# A Helical Minibinder against *Bradyrhizobium* Urease: A Case Study in Side-Chain Substitution

The target was urease from *Bradyrhizobium*, of which the sequence shown may be a single domain.

Target sequence: MDRNPSPGSHLTMRSDLSHNKGRGEVRSSNKMQLNLASATNDVTAMALQLRPNCEYCDKDLPPTSTEARICSYECTFCADCVETKLHNVCPNCGGGFAPRPIRPAHEWRPGACVGRQLPSDKRVHLKYSLEDIAAHSARIRDIPAQER

Starting binder, the first reference: NIPEDDLENYLTNKLARLLKENKEEKFLEEVEEYPDLSKELLEEIKKVLEKAKERKKKYGGKPPSKEELKEDFKEMLERYNKAKKEEEKSQ

Computed backbone of the complex, before any changes:
């Protein structure tokens, strides 16, 4: 199950772990799975989503990309679009952007790497007109970030 | 109005990816979600898609380069916008 909390996409929770995708425990697992499902929701909701594309130009932004930028709700755009089209104003929330951290491929500590916490494969499309985005940015770009 | 460079860049990136992934059948579905595309423009976009698919087929599955796709979309958008200007002048 892949959970992608984000301001630009609604959290879609499907509690369908496929039926023991070879990872299930047995009987004692039923109690443990209920407890783990609750704890897993909290842990999964806190993981940064590594989204696959720029929402503006659809450029691929793989986990290793140094061009990816995110707002505080994890909406993802490439650096060129942030600078030249959005002017550091997220079209979804109005906040600014920061470089997206790169999740290591190597497992430097047990259980933590891009192969363990997988990237999102959900591509997000641009949902506002370009005119609306430009007007939105123009209204906000000159307001200091702390005062937005 | 949609800036030509924004739409050109979007269409080029998307089609290049989908052709490389052998998923070009999803191109129009994804493009239809782009805001403010007219039916007329979607038909022109479809023509470029079909040209690219035919070239890929002719060359044994090798897709056109990203630069070739960019030029095709640029030429299409220039023709489309010129035709829109002529239509407006005669109205």
């Amino acid at each position: 199950m892949d959970r992608n909390p984000s301001p630009g996409s609604h959290l879609t929770m499907r509690s369908d772990l496929s039926h023991n995708k070879g990872r299930g425990e047995v009987r004692s697992s039923n109690k443990m799975q209920l407890n783990l499902a609750s704890a897993t929701n909290d842990v999964t909701a806190m993981a940064l989503q590594l989204r696959p594309n720029c929402e503006y130009c659809d450029k691929d932004l793989p986990p290793t990309s140094t061009e990816a930028r995110i707002c505080s709700y994890e909406c993802t755009f490439c650096a060129d679009c942030v600078e030249t089209k959005l002017h550091n104003v997220c079209p979804n929330c109005g906040g600014g952007f920061a470089p997206r951290p790169i999740r290591p491929a190597h497992e430097w500590r047990p259980g933590a790497c891009v192969g363990r916490q997988l990237p999102s494969d959900k591509r997000v499309h641009l949902k506002y007109s370009l005119e609306d985005i430009a007007a939105h940015s123009a209204r906000i770009r000159d307001i200091p970030a702390q005062e937005r | 109005n949609i800036p030509e460079d924004d739409l050109e860049n979007y269409l080029t990136n998307k089609l290049a990816r989908l052709l490389k992934e052998n998923k070009e059948e999803k191109f129009l579905e994804e493009v239809e979600e782009y805001p403010d595309l007219s039916k007329e423009l979607l038909e022109e976009i479809k023509k470029v898609l079909e040209k690219a698919k035919e070239r890929k087929k002719k060359y044994g599955g090798k897709p056109p380069s990203k630069e070739e796709l960019k030029e095709d979309f640029k030429e299409m958008l220039e023709r489309y916008n010129k035709a829109k200007k002529e239509e407006e002048k005669s109205q």

All structures and all effects described here were computed, and nothing was tested at the bench.

## p.Asp5Ser

The first variant carried one mutation in the binder's first helix, p.Asp5Ser, and its predicted affinity was about the same as the reference's. Asp5 had formed a salt bridge with the target's Lys85, whereas Ser5 made no steady contact with the target. The small, uncharged serine could not replace that charge pairing, so the salt bridge probably contributed little to the prediction. The reference stayed as it was.

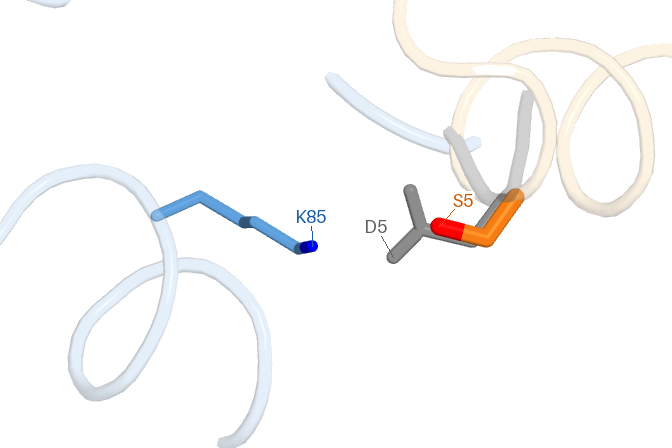
p.Asp5Ser beside target Lys85, with the old side chain in gray, the new one in orange and the target in blue. Each close-up shows one of several predicted models, with close polar atoms joined by dashes; the discussion ignores those that don't recur across predictions.

## p.Ile2Thr and p.Asp36Gln

This variant paired p.Ile2Thr, at the start of the first helix, with p.Asp36Gln, in a loop. It was predicted to bind worse than the reference, which was kept. Ile2 had only grazed the target's Leu130, and Asp36 had only grazed Ser129. The model did not place the new complex reliably, so no replacement contacts could be read. Such marginal contacts do not explain the loss, and the two mutations were not separated.

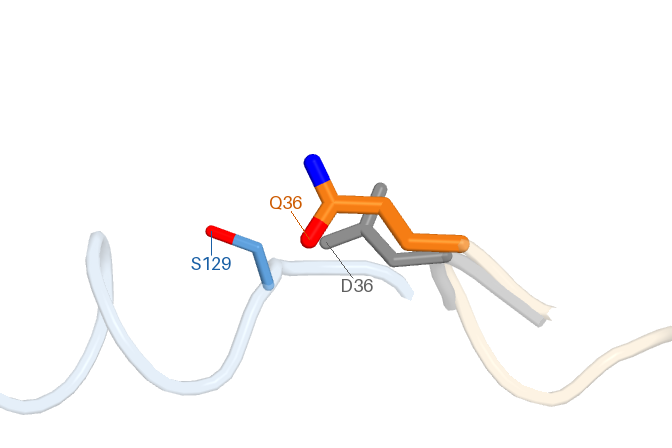
p.Asp36Gln near target Ser129.

## p.Lys14Arg and p.Glu30Arg

Two arginines were introduced together, p.Lys14Arg in the first helix and p.Glu30Arg in the second. The variant was expected to be a far weaker binder, and the reference was retained. Lys14 had packed against the target's Asp58 and formed a salt bridge with it, despite the nearby positive charge of Arg123. Glu30 had sat close to Asp58, a pairing of like charges. Arginine at position 30 might have been expected to ease that repulsion, so the earlier contacts do not account for the result. The variant's own binding arrangement was too uncertain to interpret.

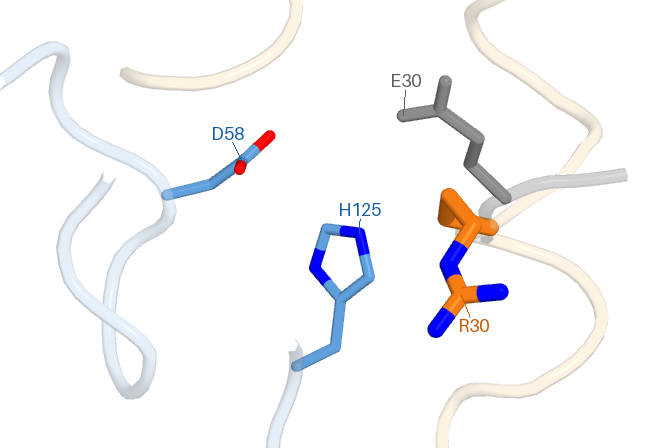
p.Glu30Arg near target Asp58 and His125.

## p.Asn13Gln

A single mutation in the first helix, p.Asn13Gln, greatly underperformed the reference in silico and was not carried forward. The side chain of Asn13 had hydrogen-bonded to the backbone of the target's Cys57 and packed against Lys59. Glutamine has the same amide group on a longer side chain, yet no dependable pose emerged. This suggests that length mattered here as well as polarity.

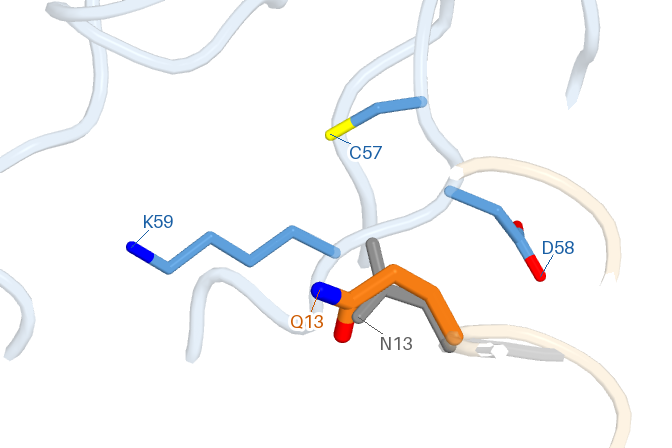
p.Asn13Gln near target Cys57, Asp58 and Lys59.

## p.Asp6Trp and p.Arg17Asp

Here p.Asp6Trp and p.Arg17Asp changed two positions on the first helix. Predicted affinity decreased sharply, and the reference was unchanged. Asp6 had hydrogen-bonded to the target's Tyr56, formed a salt bridge with Lys85 and packed against Tyr56, Lys85 and Leu130. Arg17 had formed a salt bridge with Asp58 while packing against Arg123. Tryptophan could not supply the charge of Asp6, and aspartate at position 17 would probably repel Asp58. Which change did more harm cannot be told, because the new complex was not confidently modelled.

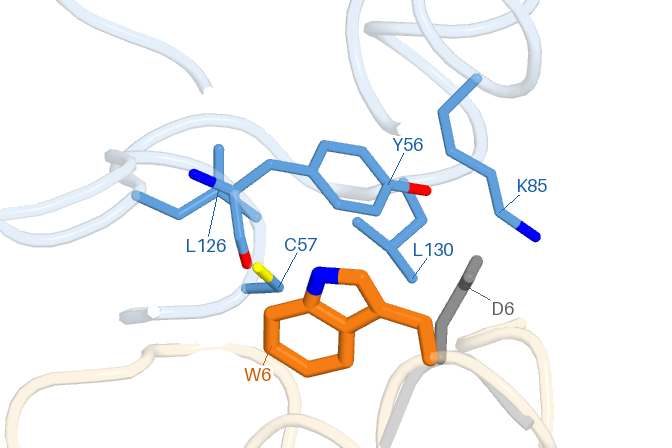
p.Asp6Trp, laid onto the earlier pose, near target Tyr56, Cys57, Lys85, Leu126 and Leu130.

## p.Asp5Gln

Position 5 was revisited alone with p.Asp5Gln, and the variant was predicted to bind about as well as the reference, which remained in place. The salt bridge from Asp5 to the target's Lys85 disappeared, and Gln5 found no steady contact of its own. The neighboring Asp6 also lost its packing against Lys85. As with serine, a neutral side chain seemed to be tolerated at this position.

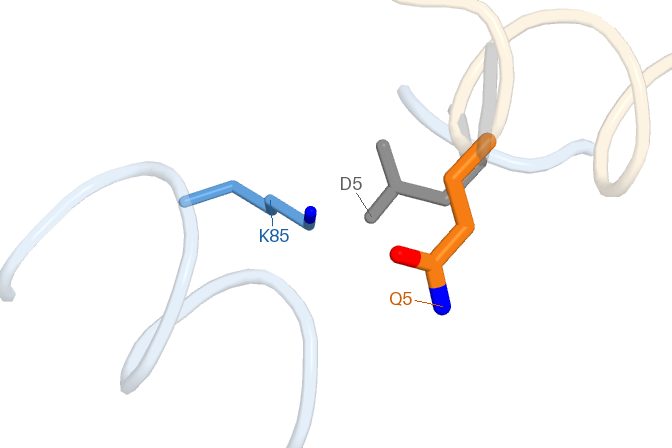
p.Asp5Gln beside target Lys85.

## p.Tyr10Lys, p.Lys14Arg and p.Glu30Trp

Three mutations were combined: p.Tyr10Lys and p.Lys14Arg in the first helix, and p.Glu30Trp in the second. The result was a much poorer predicted binder, and the reference was kept. Tyr10 had packed against the target's Cys57 and Asp58, next to the salt bridge between Lys14 and Asp58, while Glu30 had lain near Asp58. Lysine lacks the aromatic ring of tyrosine, which may have cost packing. The model gave no reliable view of the altered interface, and the three effects remain entangled.

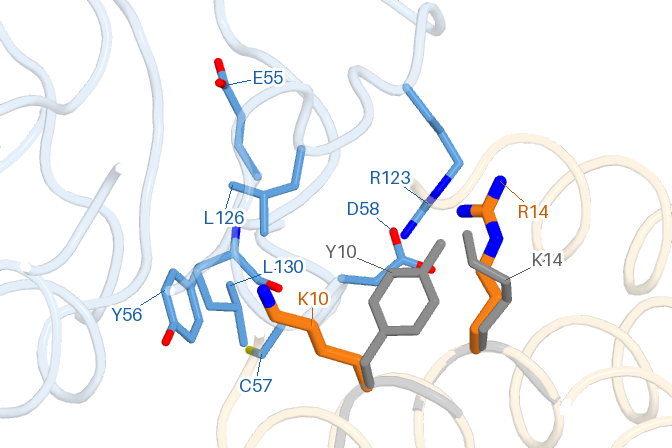
p.Tyr10Lys and p.Lys14Arg, laid onto the earlier pose, near target Glu55, Tyr56, Cys57, Asp58, Arg123, Leu126 and Leu130.

## p.Arg17Lys

With p.Arg17Lys as its only mutation, this variant was expected to be a far weaker binder than the reference, which stood. Arg17, on the first helix, had formed a salt bridge with the target's Asp58 and packed against Arg123, even though the two arginines carry like charges. Lysine preserved the positive charge, but no trustworthy pose resulted. Charge alone therefore appeared insufficient, and the larger, flatter head group of arginine probably mattered.

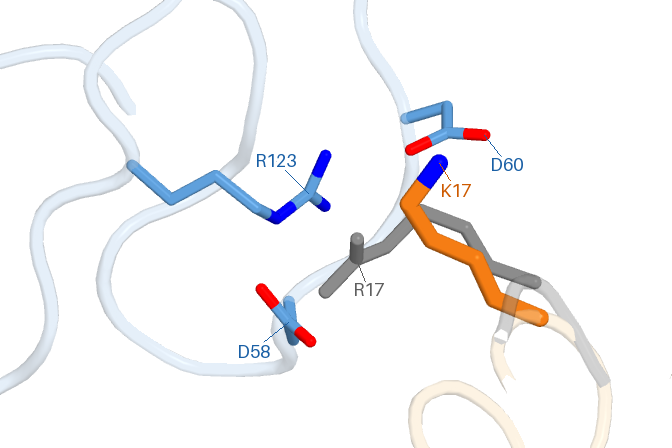
p.Arg17Lys near target Asp58, Asp60 and Arg123.

## p.Tyr34His and p.Tyr59Glu

This variant joined p.Tyr34His, in a loop, to p.Tyr59Glu, in the third helix. It outperformed the reference in silico and became the new reference. Tyr34 had made only a glancing contact with the target's Leu130, whereas His34 packed against Leu126. Residue 59 had no steady contact with the target before or after. Elsewhere, the binder's Leu7 gained packing against Leu130, Glu30 against His125, and Pro35 against Lys127. The added packing may explain the gain, though the contributions of the two mutations were not isolated.

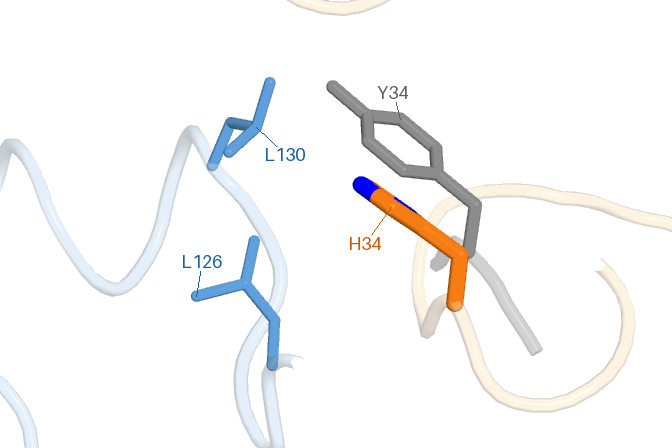
p.Tyr34His near target Leu126 and Leu130.

## p.Glu88Ala

In the fourth helix, p.Glu88Ala left predicted affinity about the same, so the reference did not change. Neither Glu88 nor Ala88 made steady contact with the target. Removing a charged side chain this far from the interface would be expected to have little direct effect.

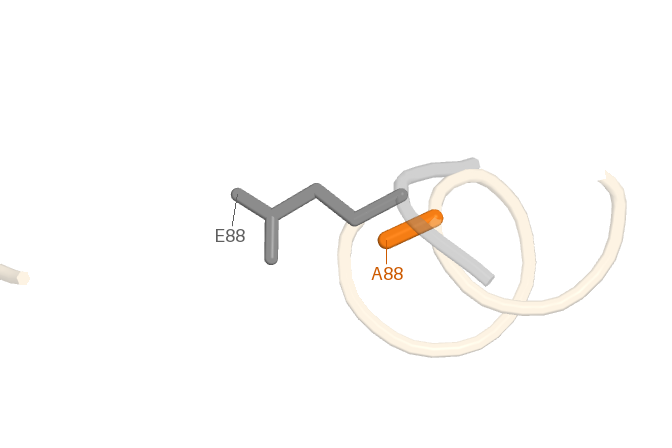
p.Glu88Ala, with no target residue close enough to be drawn.

## p.Pro3Met

The single mutation p.Pro3Met, near the start of the first helix, was predicted to bind better than the reference and replaced it. Pro3 had packed against the target's Leu130. Met3 kept that contact and added packing against Glu131. Methionine's longer, flexible, nonpolar side chain probably covered more of this surface.

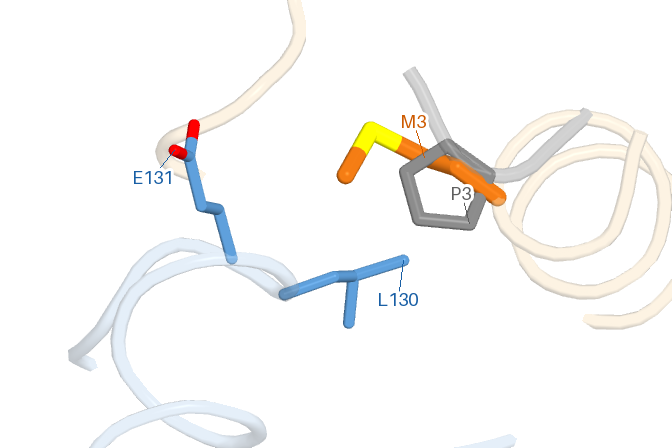
p.Pro3Met near target Leu130 and Glu131.

## p.Ile2Leu and p.Asp6Glu

Two conservative mutations in the first helix, p.Ile2Leu and p.Asp6Glu, were made together. The variant was a poorer predicted binder, and the reference held. Ile2 had touched the target's Lys85 only lightly, and Leu2 had no steady contact. Glu6 retained the hydrogen bond to Tyr56, the salt bridge with Lys85 and the packing against both residues, and it also packed against Leu130. On contacts alone, Glu6 looked at least as good as Asp6, so the weaker prediction remains unexplained.

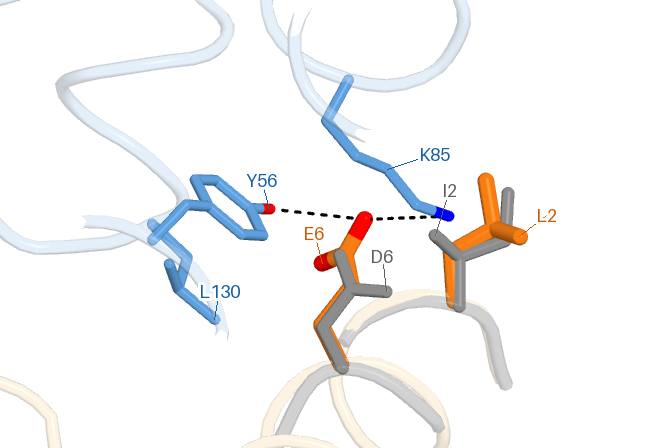
p.Ile2Leu and p.Asp6Glu near target Tyr56, Lys85 and Leu130.

## p.Met3Tyr, p.Asp6Tyr and p.Glu30Lys

This variant brought tyrosine to two positions in the first helix, with p.Met3Tyr and p.Asp6Tyr, and lysine to the second helix, with p.Glu30Lys. Predicted affinity fell steeply, and the reference was not replaced. Met3 had packed against the target's Leu130 and Glu131. Asp6 had held its hydrogen bond to Tyr56 and salt bridge with Lys85, and Glu30 had packed against His125 while lying near Asp58. Tyrosine at position 6 could not maintain the salt bridge, a likely part of the loss. With no confident model of the new complex, the shares of the three mutations stay unknown.

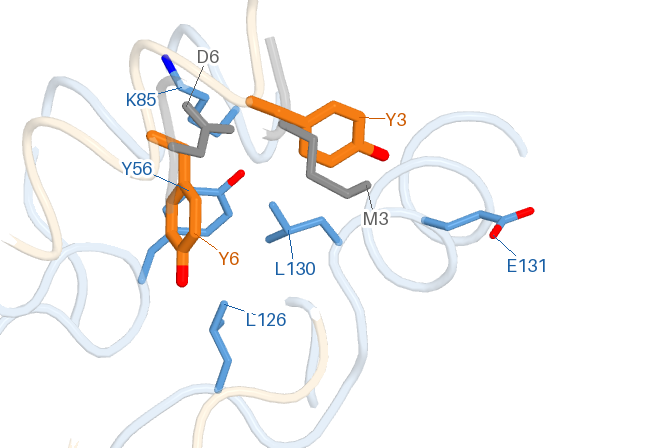
p.Met3Tyr and p.Asp6Tyr near target Tyr56, Lys85, Leu126, Leu130 and Glu131.

## p.Asp5Glu, p.Glu24Pro and p.Leu49Lys

Mutations in three helices were combined: p.Asp5Glu in the first, p.Glu24Pro in the second and p.Leu49Lys in the third. The variant was expected to be a stronger binder and became the reference. None of the three positions had steady contact with the target, before or after. The binder's Tyr10, however, gained packing against Tyr56 and Leu126, while Glu33 lost packing against His125 and Asp36 lost it against Leu130. Any benefit was presumably indirect, and the contacts do not show which mutation produced it.

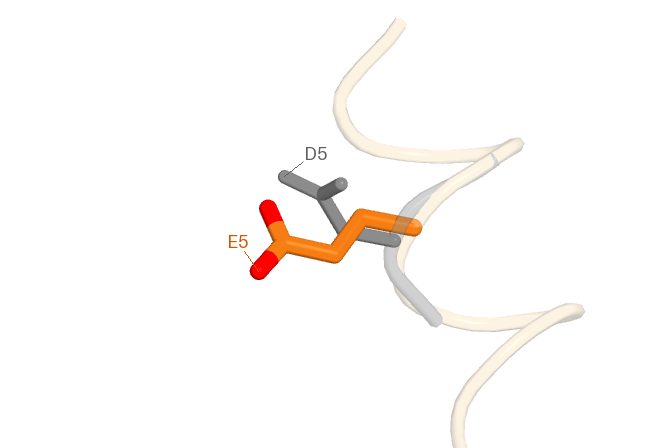
p.Asp5Glu, with no target residue close enough to be drawn.

## p.Leu7His and p.Asp36Glu

The next pair was p.Leu7His, in the first helix, and p.Asp36Glu, in a loop. It was predicted to bind far worse, leaving the reference in place. Leu7 had only brushed the target's Leu130. Asp36 had packed against Ser129, and its side chain had hydrogen-bonded to the backbone of Leu130. Glutamate kept the negative charge but was longer, which may have disturbed that hydrogen bond. The new pose was too uncertain to confirm this, and the polar histidine may also have contributed.

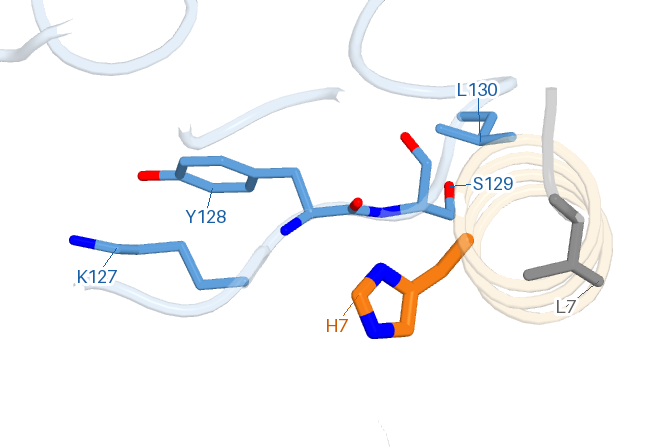
p.Leu7His, laid onto the earlier pose, near target Lys127, Tyr128, Ser129 and Leu130.

## p.Leu7Met and p.Arg17Val

Two first-helix mutations, p.Leu7Met and p.Arg17Val, gave a variant that greatly underperformed the reference in silico and was set aside. Leu7 had made slight contact with the target's Leu130, while Arg17 had formed its salt bridge with Asp58 and packed against Arg123. Valine is short and uncharged, so it could not have kept that salt bridge, which probably accounts for some of the loss. No dependable pose was available to show more.

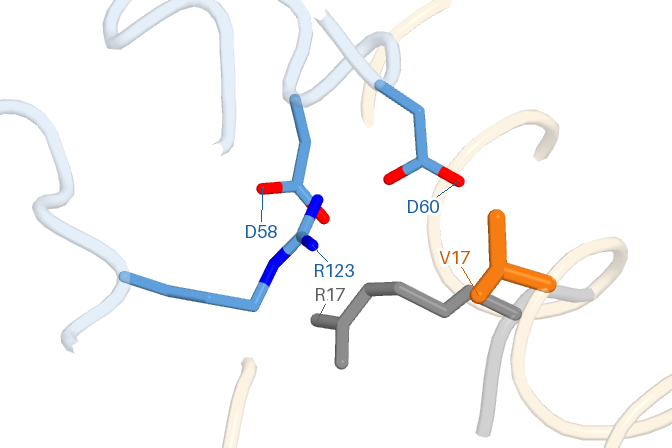
p.Arg17Val near target Asp58, Asp60 and Arg123.

## p.Asn9Phe

Alone in the first helix, p.Asn9Phe made a weaker predicted binder, and the reference was retained. Asn9 had made only slight contact with the target's Cys57, and Phe9 packed against it properly. At the same time, the neighboring Tyr10 lost its packing against Tyr56. The bulky new ring may have gained one contact at the expense of another.

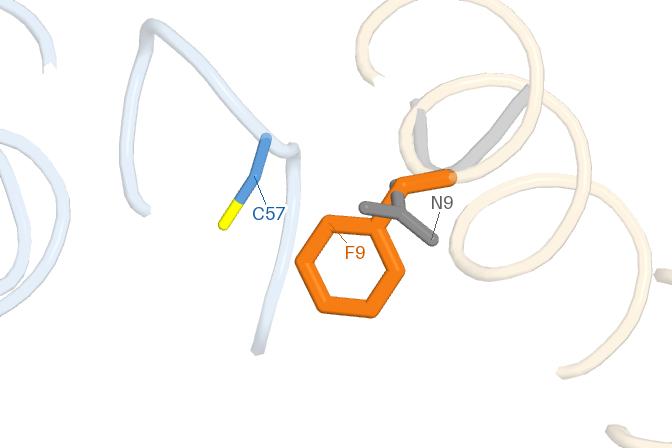
p.Asn9Phe near target Cys57.

## The best predicted design

The strongest predicted binder was the variant that introduced p.Asp5Glu, p.Glu24Pro and p.Leu49Lys. It also carried p.Pro3Met, p.Tyr34His and p.Tyr59Glu from earlier references, and was predicted to bind far better than the starting design.

Best design: NIMEEDLENYLTNKLARLLKENKPEKFLEEVEEHPDLSKELLEEIKKVKEKAKERKKKEGGKPPSKEELKEDFKEMLERYNKAKKEEEKSQ

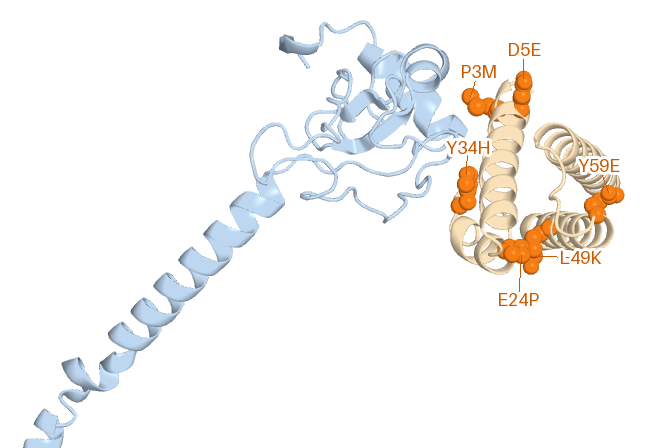
The whole complex, with the target in pale blue, the binder in pale orange and the side chains that differ from the start as orange spheres.

## What this target wants from a binder

The predictions favor a first helix that combines charge, polarity and nonpolar packing. Arginine at position 17, facing the target's Asp58 and Arg123, had the clearest support: lysine alone was much worse, and aspartate and valine also failed in combinations. Asparagine at position 13 suited the backbone of Cys57, where the longer glutamine did not.

Aspartate at position 6 served Tyr56 and Lys85, and lysine at position 14 paired with Asp58. Every replacement tried at these two positions lost ground, but always alongside other mutations. The same caution applies to aromatic Tyr10, which packed among Tyr56, Cys57, Asp58 and Leu126, and to Asp36, which reached the backbone of Leu130.

Near Leu130, a flexible nonpolar side chain at position 3 was favored, with methionine better than proline. Histidine at position 34 was promising beside Leu126, though it was tested only with a second mutation. Position 5 was forgiving.

The predictions advise against trading the arginine at position 17 for a mere positive charge, lengthening Asn13, or crowding Tyr10 with a bulky ring at position 9. They also give no support to replacing Glu30, despite its closeness to Asp58, although it was never tested alone.